Designing a minibinder against a YgjP-like metallopeptidase

The starting design is an 83-residue minibinder that lays its first and third helices against a largely helical site on its target, the YgjP-like metallopeptidase domain-containing protein of Methanosarcina acetivorans.

Target sequence: MAYVPANVPEYDYPRIIQPLFINFYHEKAEKVLKQRARKYLLYFDDKPSLIKIQTLKNKWGNCSKTNQLRFNWRVIMAKMSIIDYVVVHELCHTKYKDHSKAFWNEVQKILPDYEERKAWLRVHGDLLKI

Starting binder: MKKKTEKEESIDYLNLKKPVKKEFEKVVLKGINNEEEFLKHKEKLIEEYGKVNEDIKEFIEDAYDYFLKELKELKKKLKKKKQ

Helix 1 runs from target W120 past M77 to F21 and Y13, while helix 3 covers target L20, F24 and K28. Every structure and effect on binding described here comes from computation, not experiment. Each mutant is made from and compared with the working design, initially this starting binder.

1. What does L29M/F59L/L78F do? Binder L29 touches target Y13, F59 lies against target F24, Y25 and K28, and L78 meets target P5. Prediction: The mutant is far less likely to bind, by the model, and is dropped. No reliable placement emerges. Losing the ring at 59 may weaken aromatic packing, but the substitutions cannot be judged separately.

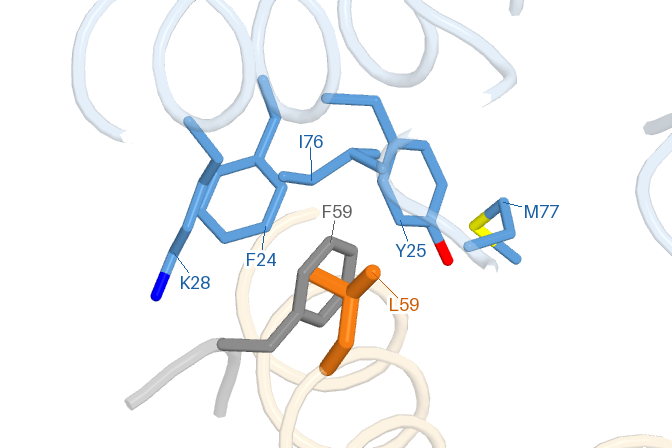
F59L near target F24, Y25, K28, I76 and M77, with the old side chain gray, the new one orange and target residues blue. Throughout, dashed lines are the polar contacts of just the one model drawn; the discussion ignores those that don't recur across predictions.

2. How about Y13R/E58G/F67I? Binder Y13 rests on target A78 and K79, E58 forms a salt bridge with target K28, and F67 covers target L20 and F21. Prediction: Binding becomes far less likely, so the starting design stays. The model cannot place the mutant with confidence. Lost aromatic packing, a lost charge pair and a helix-loosening glycine could each contribute.

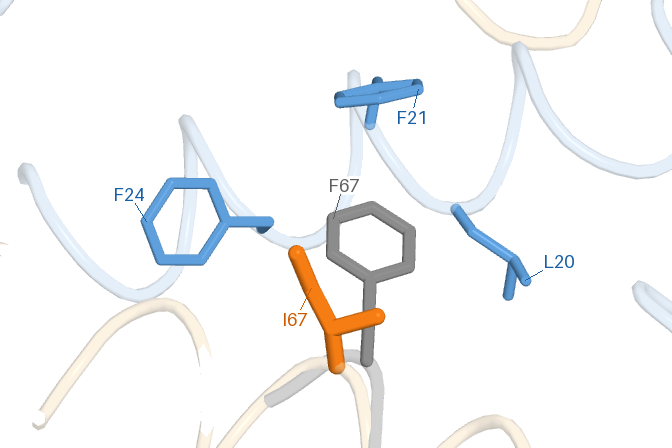
F67I, laid onto the earlier pose, beside target L20, F21 and F24.

3. Does K81Y matter, when this lysine near the binder's end has no lasting target contact? Prediction: The model rates it less likely to bind, and lysine stays. Tyrosine finds no partner either, while binder K17 loses hydrogen bonds to target Y25 and A78, and binder K18 leaves target M77. Nothing local explains these distant losses.

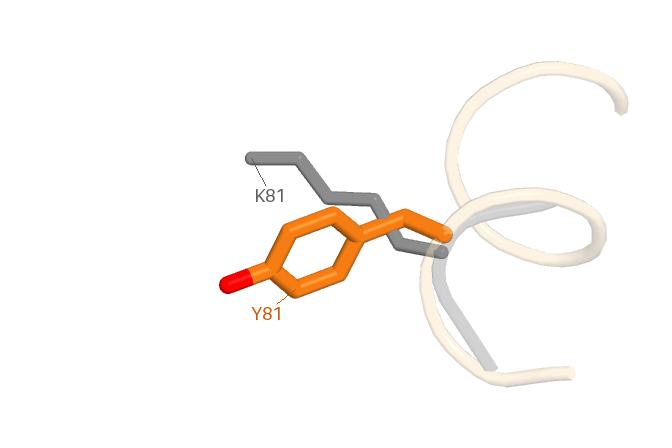
K81Y, with the old binder laid onto the new pose and no target residue near enough to draw.

4. What follows from K17Q/K21R/I32L in helix 1? Binder K17 touches target M77 and hydrogen-bonds with Y25 and the backbone of I76 and A78; binder K21 and I32 have no steady partners. Prediction: This mutant is more likely to bind, by the model, and becomes the working design. Q17 hydrogen-bonds to target Y25 and the M77 backbone, R21 lies along target F21 and Y25 and hydrogen-bonds to the latter, and L32 grazes target Y3. The pose shifts: binder E6, S10 and I11 reach target S81, K79 and H124 respectively, while binder K18 lets go. The bonds around Y25 may help, though no substitution is isolated.

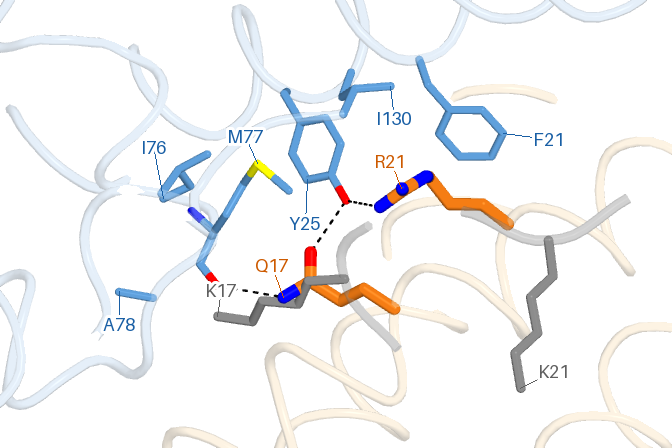
K17Q and K21R among target F21, Y25, I76, M77, A78 and I130.

5. Binder V28 touches target I17, so what does V28A do? Prediction: The modelled chance of binding hardly moves, and valine stays. Alanine still reaches I17, while binder Q17 gains contact with target M77 and binder L29 with target I16. Valine's extra bulk seems dispensable.

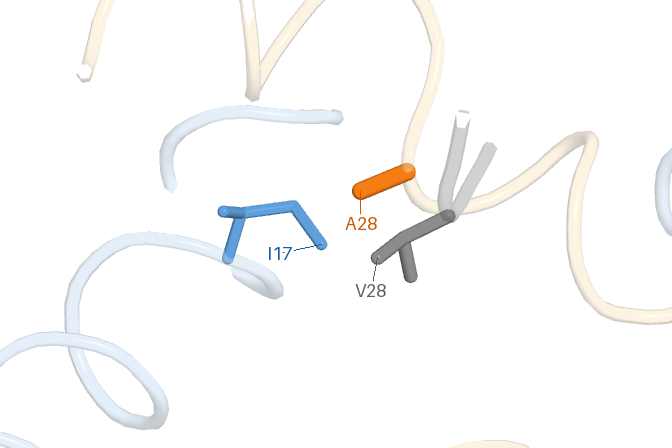
V28A beside target I17.

6. And G31F, at a helix 1 glycine with no stable target contact? Prediction: By the model, binding is less likely, so glycine remains. The ring finds no steady partner; binder E6 loses its hydrogen bond to target S81, and binder Y66 gains one to target N23. These contacts leave the cause unclear.

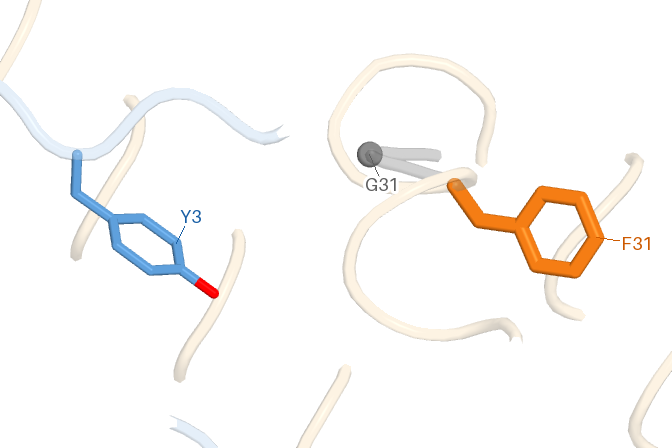
G31F near target Y3.

7. What comes of E6A/D62P/A63N? Binder E6 hydrogen-bonds to target S81 near the like-charged D113. Binder D62 and A63 touch target F24, and D62 pairs with target K28. Prediction: The mutant is far less likely to bind and is discarded. The model finds no dependable pose. Proline probably disrupts helix 3, and polar asparagine may suit F24 poorly, but neither is tested alone.

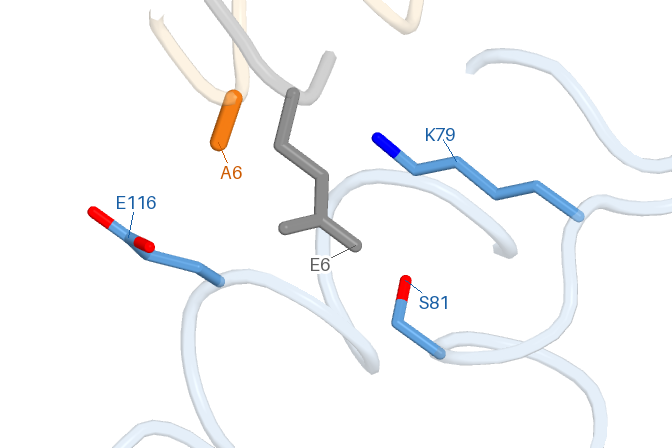
E6A near target K79, S81 and E116.

8. What about R21I, where arginine lies against target F21 and Y25 and hydrogen-bonds to Y25? Prediction: The model finds binding about equally likely, and arginine stays. Isoleucine touches both rings without the hydrogen bond, suggesting that nonpolar contact is enough here.

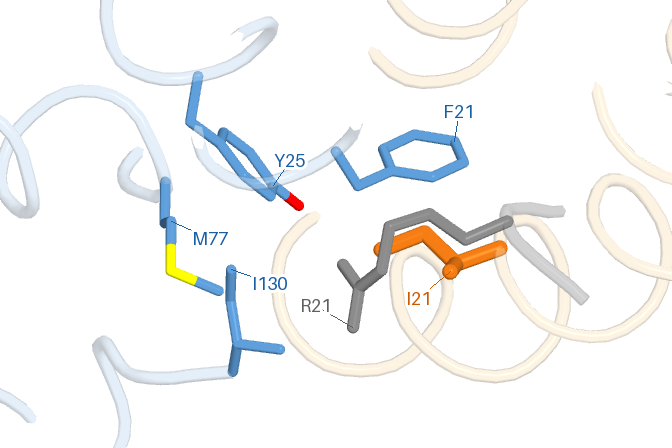
R21I with target F21, Y25, M77 and I130.

9. How does D55I fare, given that this helix 3 aspartate forms a salt bridge with target K79? Prediction: It is less likely to bind, by the model, and is set aside. Isoleucine makes no lasting contact, so the likely cost is a charge pair lost with nothing in return.

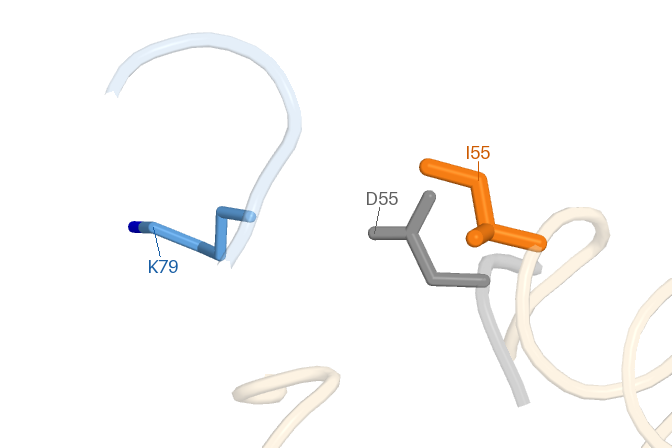
D55I beside target K79.

10. What does F24L/E25R/L29F bring to helix 1? Binder F24 touches target F21, E25 touches target I17, and L29 meets target V4, Y13 and I17. Prediction: Binding is more likely in the model, making this the working design. L24 and R25 keep those positions' partners, F29 spans target Y13, I16 and I17, and binder Y66 gains a hydrogen bond to the target's L20 backbone. The larger ring may fill this hydrophobic patch better, though its share is unknown.

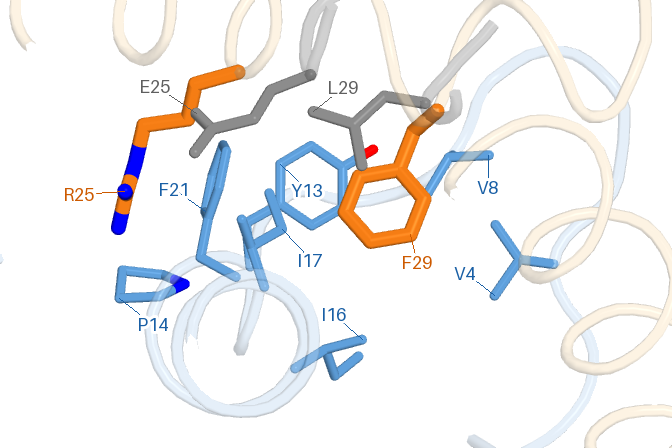
L29F and E25R with target V4, V8, Y13, P14, I16, I17 and F21.

11. Where does I11L/Y13L/E70Q lead? Binder I11 touches target H124, Y13 meets target A78 and K79, and E70 sits near the like-charged target E27. Prediction: The computed likelihood of binding is much the same, and the working design stands. L11 keeps target H124, L13 keeps only target K79, and Q70 has no steady partner. Any relief of repulsion may be offset by lost contacts, including binder Y66's bond to target L20.

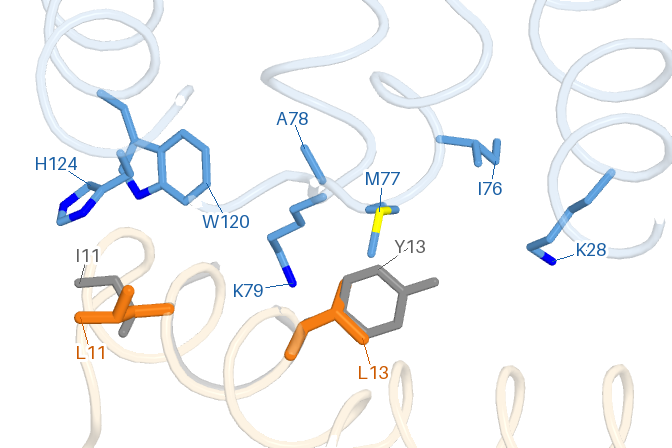
Y13L and I11L with target K28, I76, M77, A78, K79, W120 and H124.

12. What of N33G/Y66F/K81A? Binder N33 and K81 lack steady contacts, while Y66 lies against target N23, F24 and E27 and hydrogen-bonds to the L20 backbone. Prediction: The mutant is about as likely to bind, by the model, and is not kept. F66 preserves the packing, so the ring probably matters more than the hydroxyl.

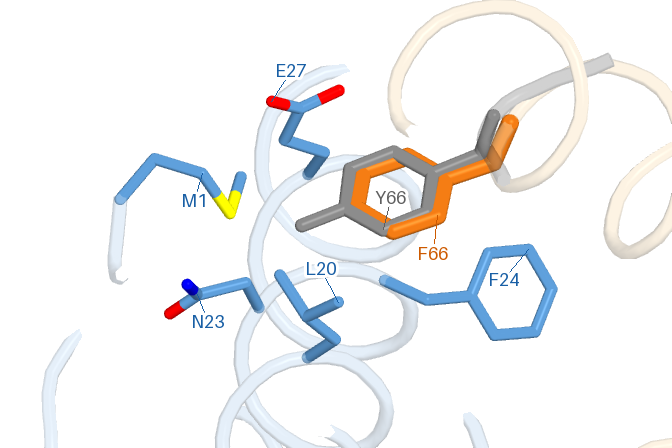
Y66F among target M1, L20, N23, F24 and E27.

13. Binder E6 hydrogen-bonds to target S81; what happens with E6L? Prediction: The model sees little difference in the chance of binding, and glutamate stays. Leucine meets target E116 and R117, while binder K7 reaches target W120 and binder E9 target K79. New packing may simply balance the lost bond.

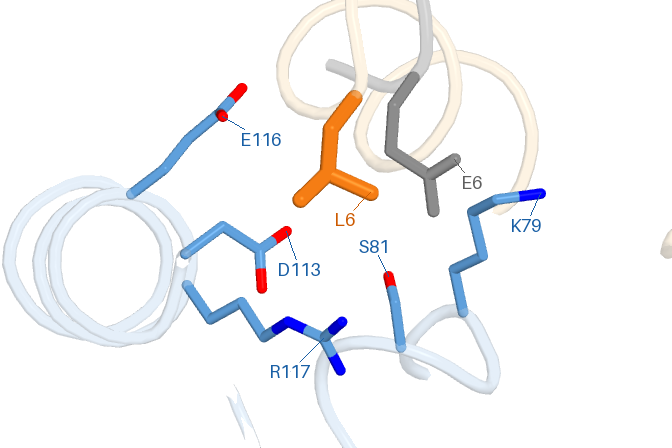
E6L near target K79, S81, D113, E116 and R117.

14. What does A63L do in helix 3, where alanine touches target F24? Prediction: By the model, the mutant is more likely to bind, and it becomes the working design. Leucine reaches both target F21 and F24, plausibly filling hydrophobic space that alanine leaves open. Binder L74 also gains target V4, while binder R25 leaves target I17. Here the gain belongs to a single substitution.

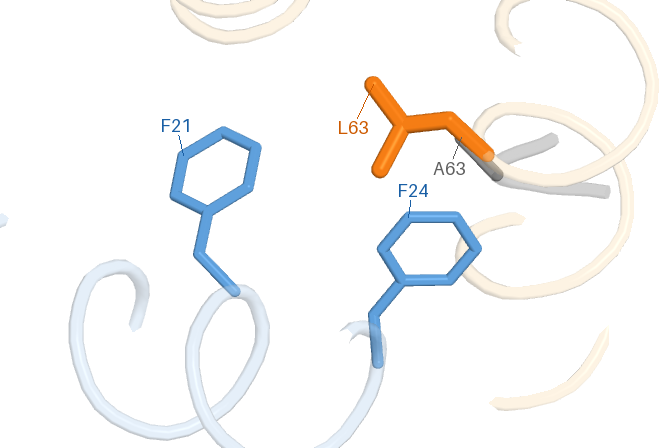
A63L beside target F21 and F24.

15. How does E6R/F29Y/L74M compare? Binder E6 now pairs with target K79, F29 covers target V8, Y13, I16 and I17, and L74 touches target V4. Prediction: Modelled binding is about as likely as before, so nothing carries forward. R6 pairs with target D113 but sits near the positive R117, Y29 retains only target V8, and M74 meets target I16 and L20. Gains and losses may cancel.

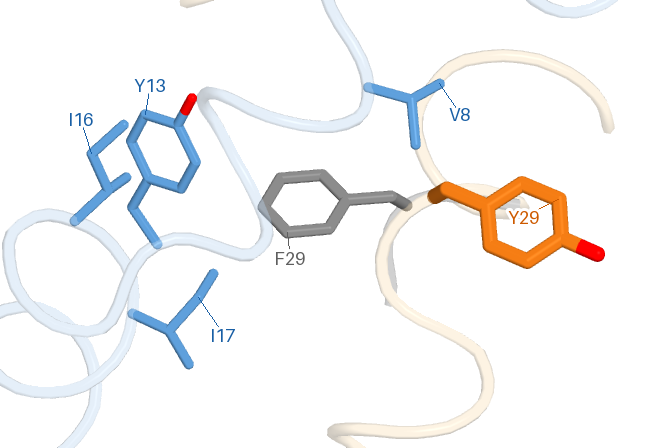
F29Y with target V8, Y13, I16 and I17.

16. And K7S/D62E/K81H? Binder K7 has no regular partner, D62 touches target F24 and pairs with K28, and K81 brushes target Y3. Prediction: The chance of binding holds level in the model, and the working design stays. S7 grazes target W120, and H81 has no steady contact. E62 keeps aspartate's interactions, suggesting that either acid serves.

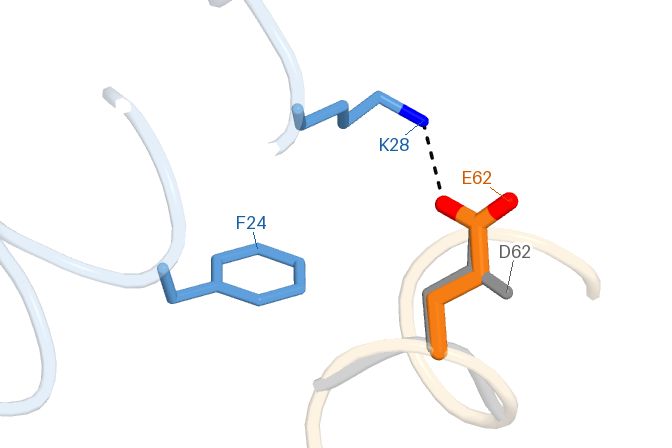
D62E beside target F24 and K28.

17. What results from E6R/E9Q/K81R? Binder E6 forms a salt bridge with target K79, E9 lacks a steady partner, and K81 lightly touches target Y3. Prediction: The model leaves the likelihood of binding essentially unchanged, and the mutant is not adopted. None of the new side chains holds a contact, so the salt bridge at 6 appears dispensable.

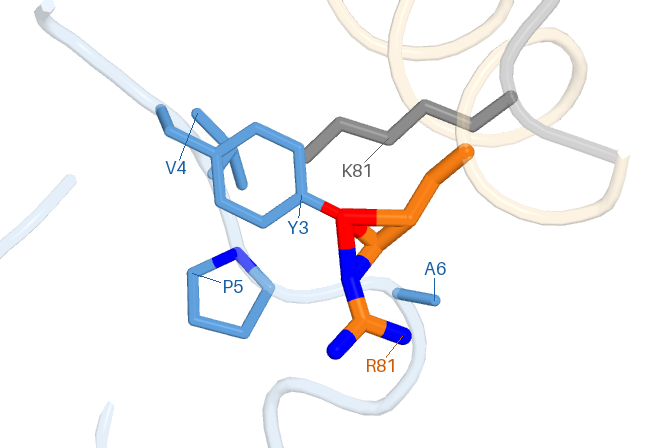
K81R near target Y3, V4, P5 and A6.

The best design carries K17Q/K21R/F24L/E25R/L29F/I32L/A63L. By the model, it is far more likely to bind than the start, and its interface is confidently predicted.

Final binder: MKKKTEKEESIDYLNLQKPVRKELRKVVFKGLNNEEEFLKHKEKLIEEYGKVNEDIKEFIEDLYDYFLKELKELKKKLKKKKQ

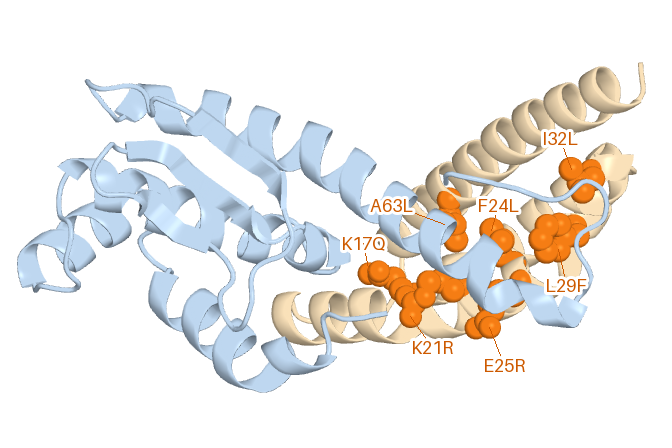
The final complex, with the target pale blue, the binder pale orange and side chains that differ from the start as orange spheres.

What, then, does this target want? The predictions favor hydrophobic cover for target L20, F21, F24 and Y25, supplied by rings at binder 59, 66 and 67 and by leucine at 63, the clearest single gain. On helix 1, the favored design sets L14 against target M77, W120, L127 and L128, and F29 against the patch around target I16 and I17. Binder Q17 hydrogen-bonds to target Y25, beside either arginine or isoleucine at 21. Acids at binder 55 and 62 complement target K79 and K28, while position 6 tolerates varied chemistry.

The predictions disfavor trading the acid at 55 for isoleucine, or adding phenylalanine at 31 or tyrosine at 81, where neither ring finds a partner. Proline at 62, asparagine at 63 and smaller side chains at 59 or 67 also look risky, though each is seen only alongside other substitutions.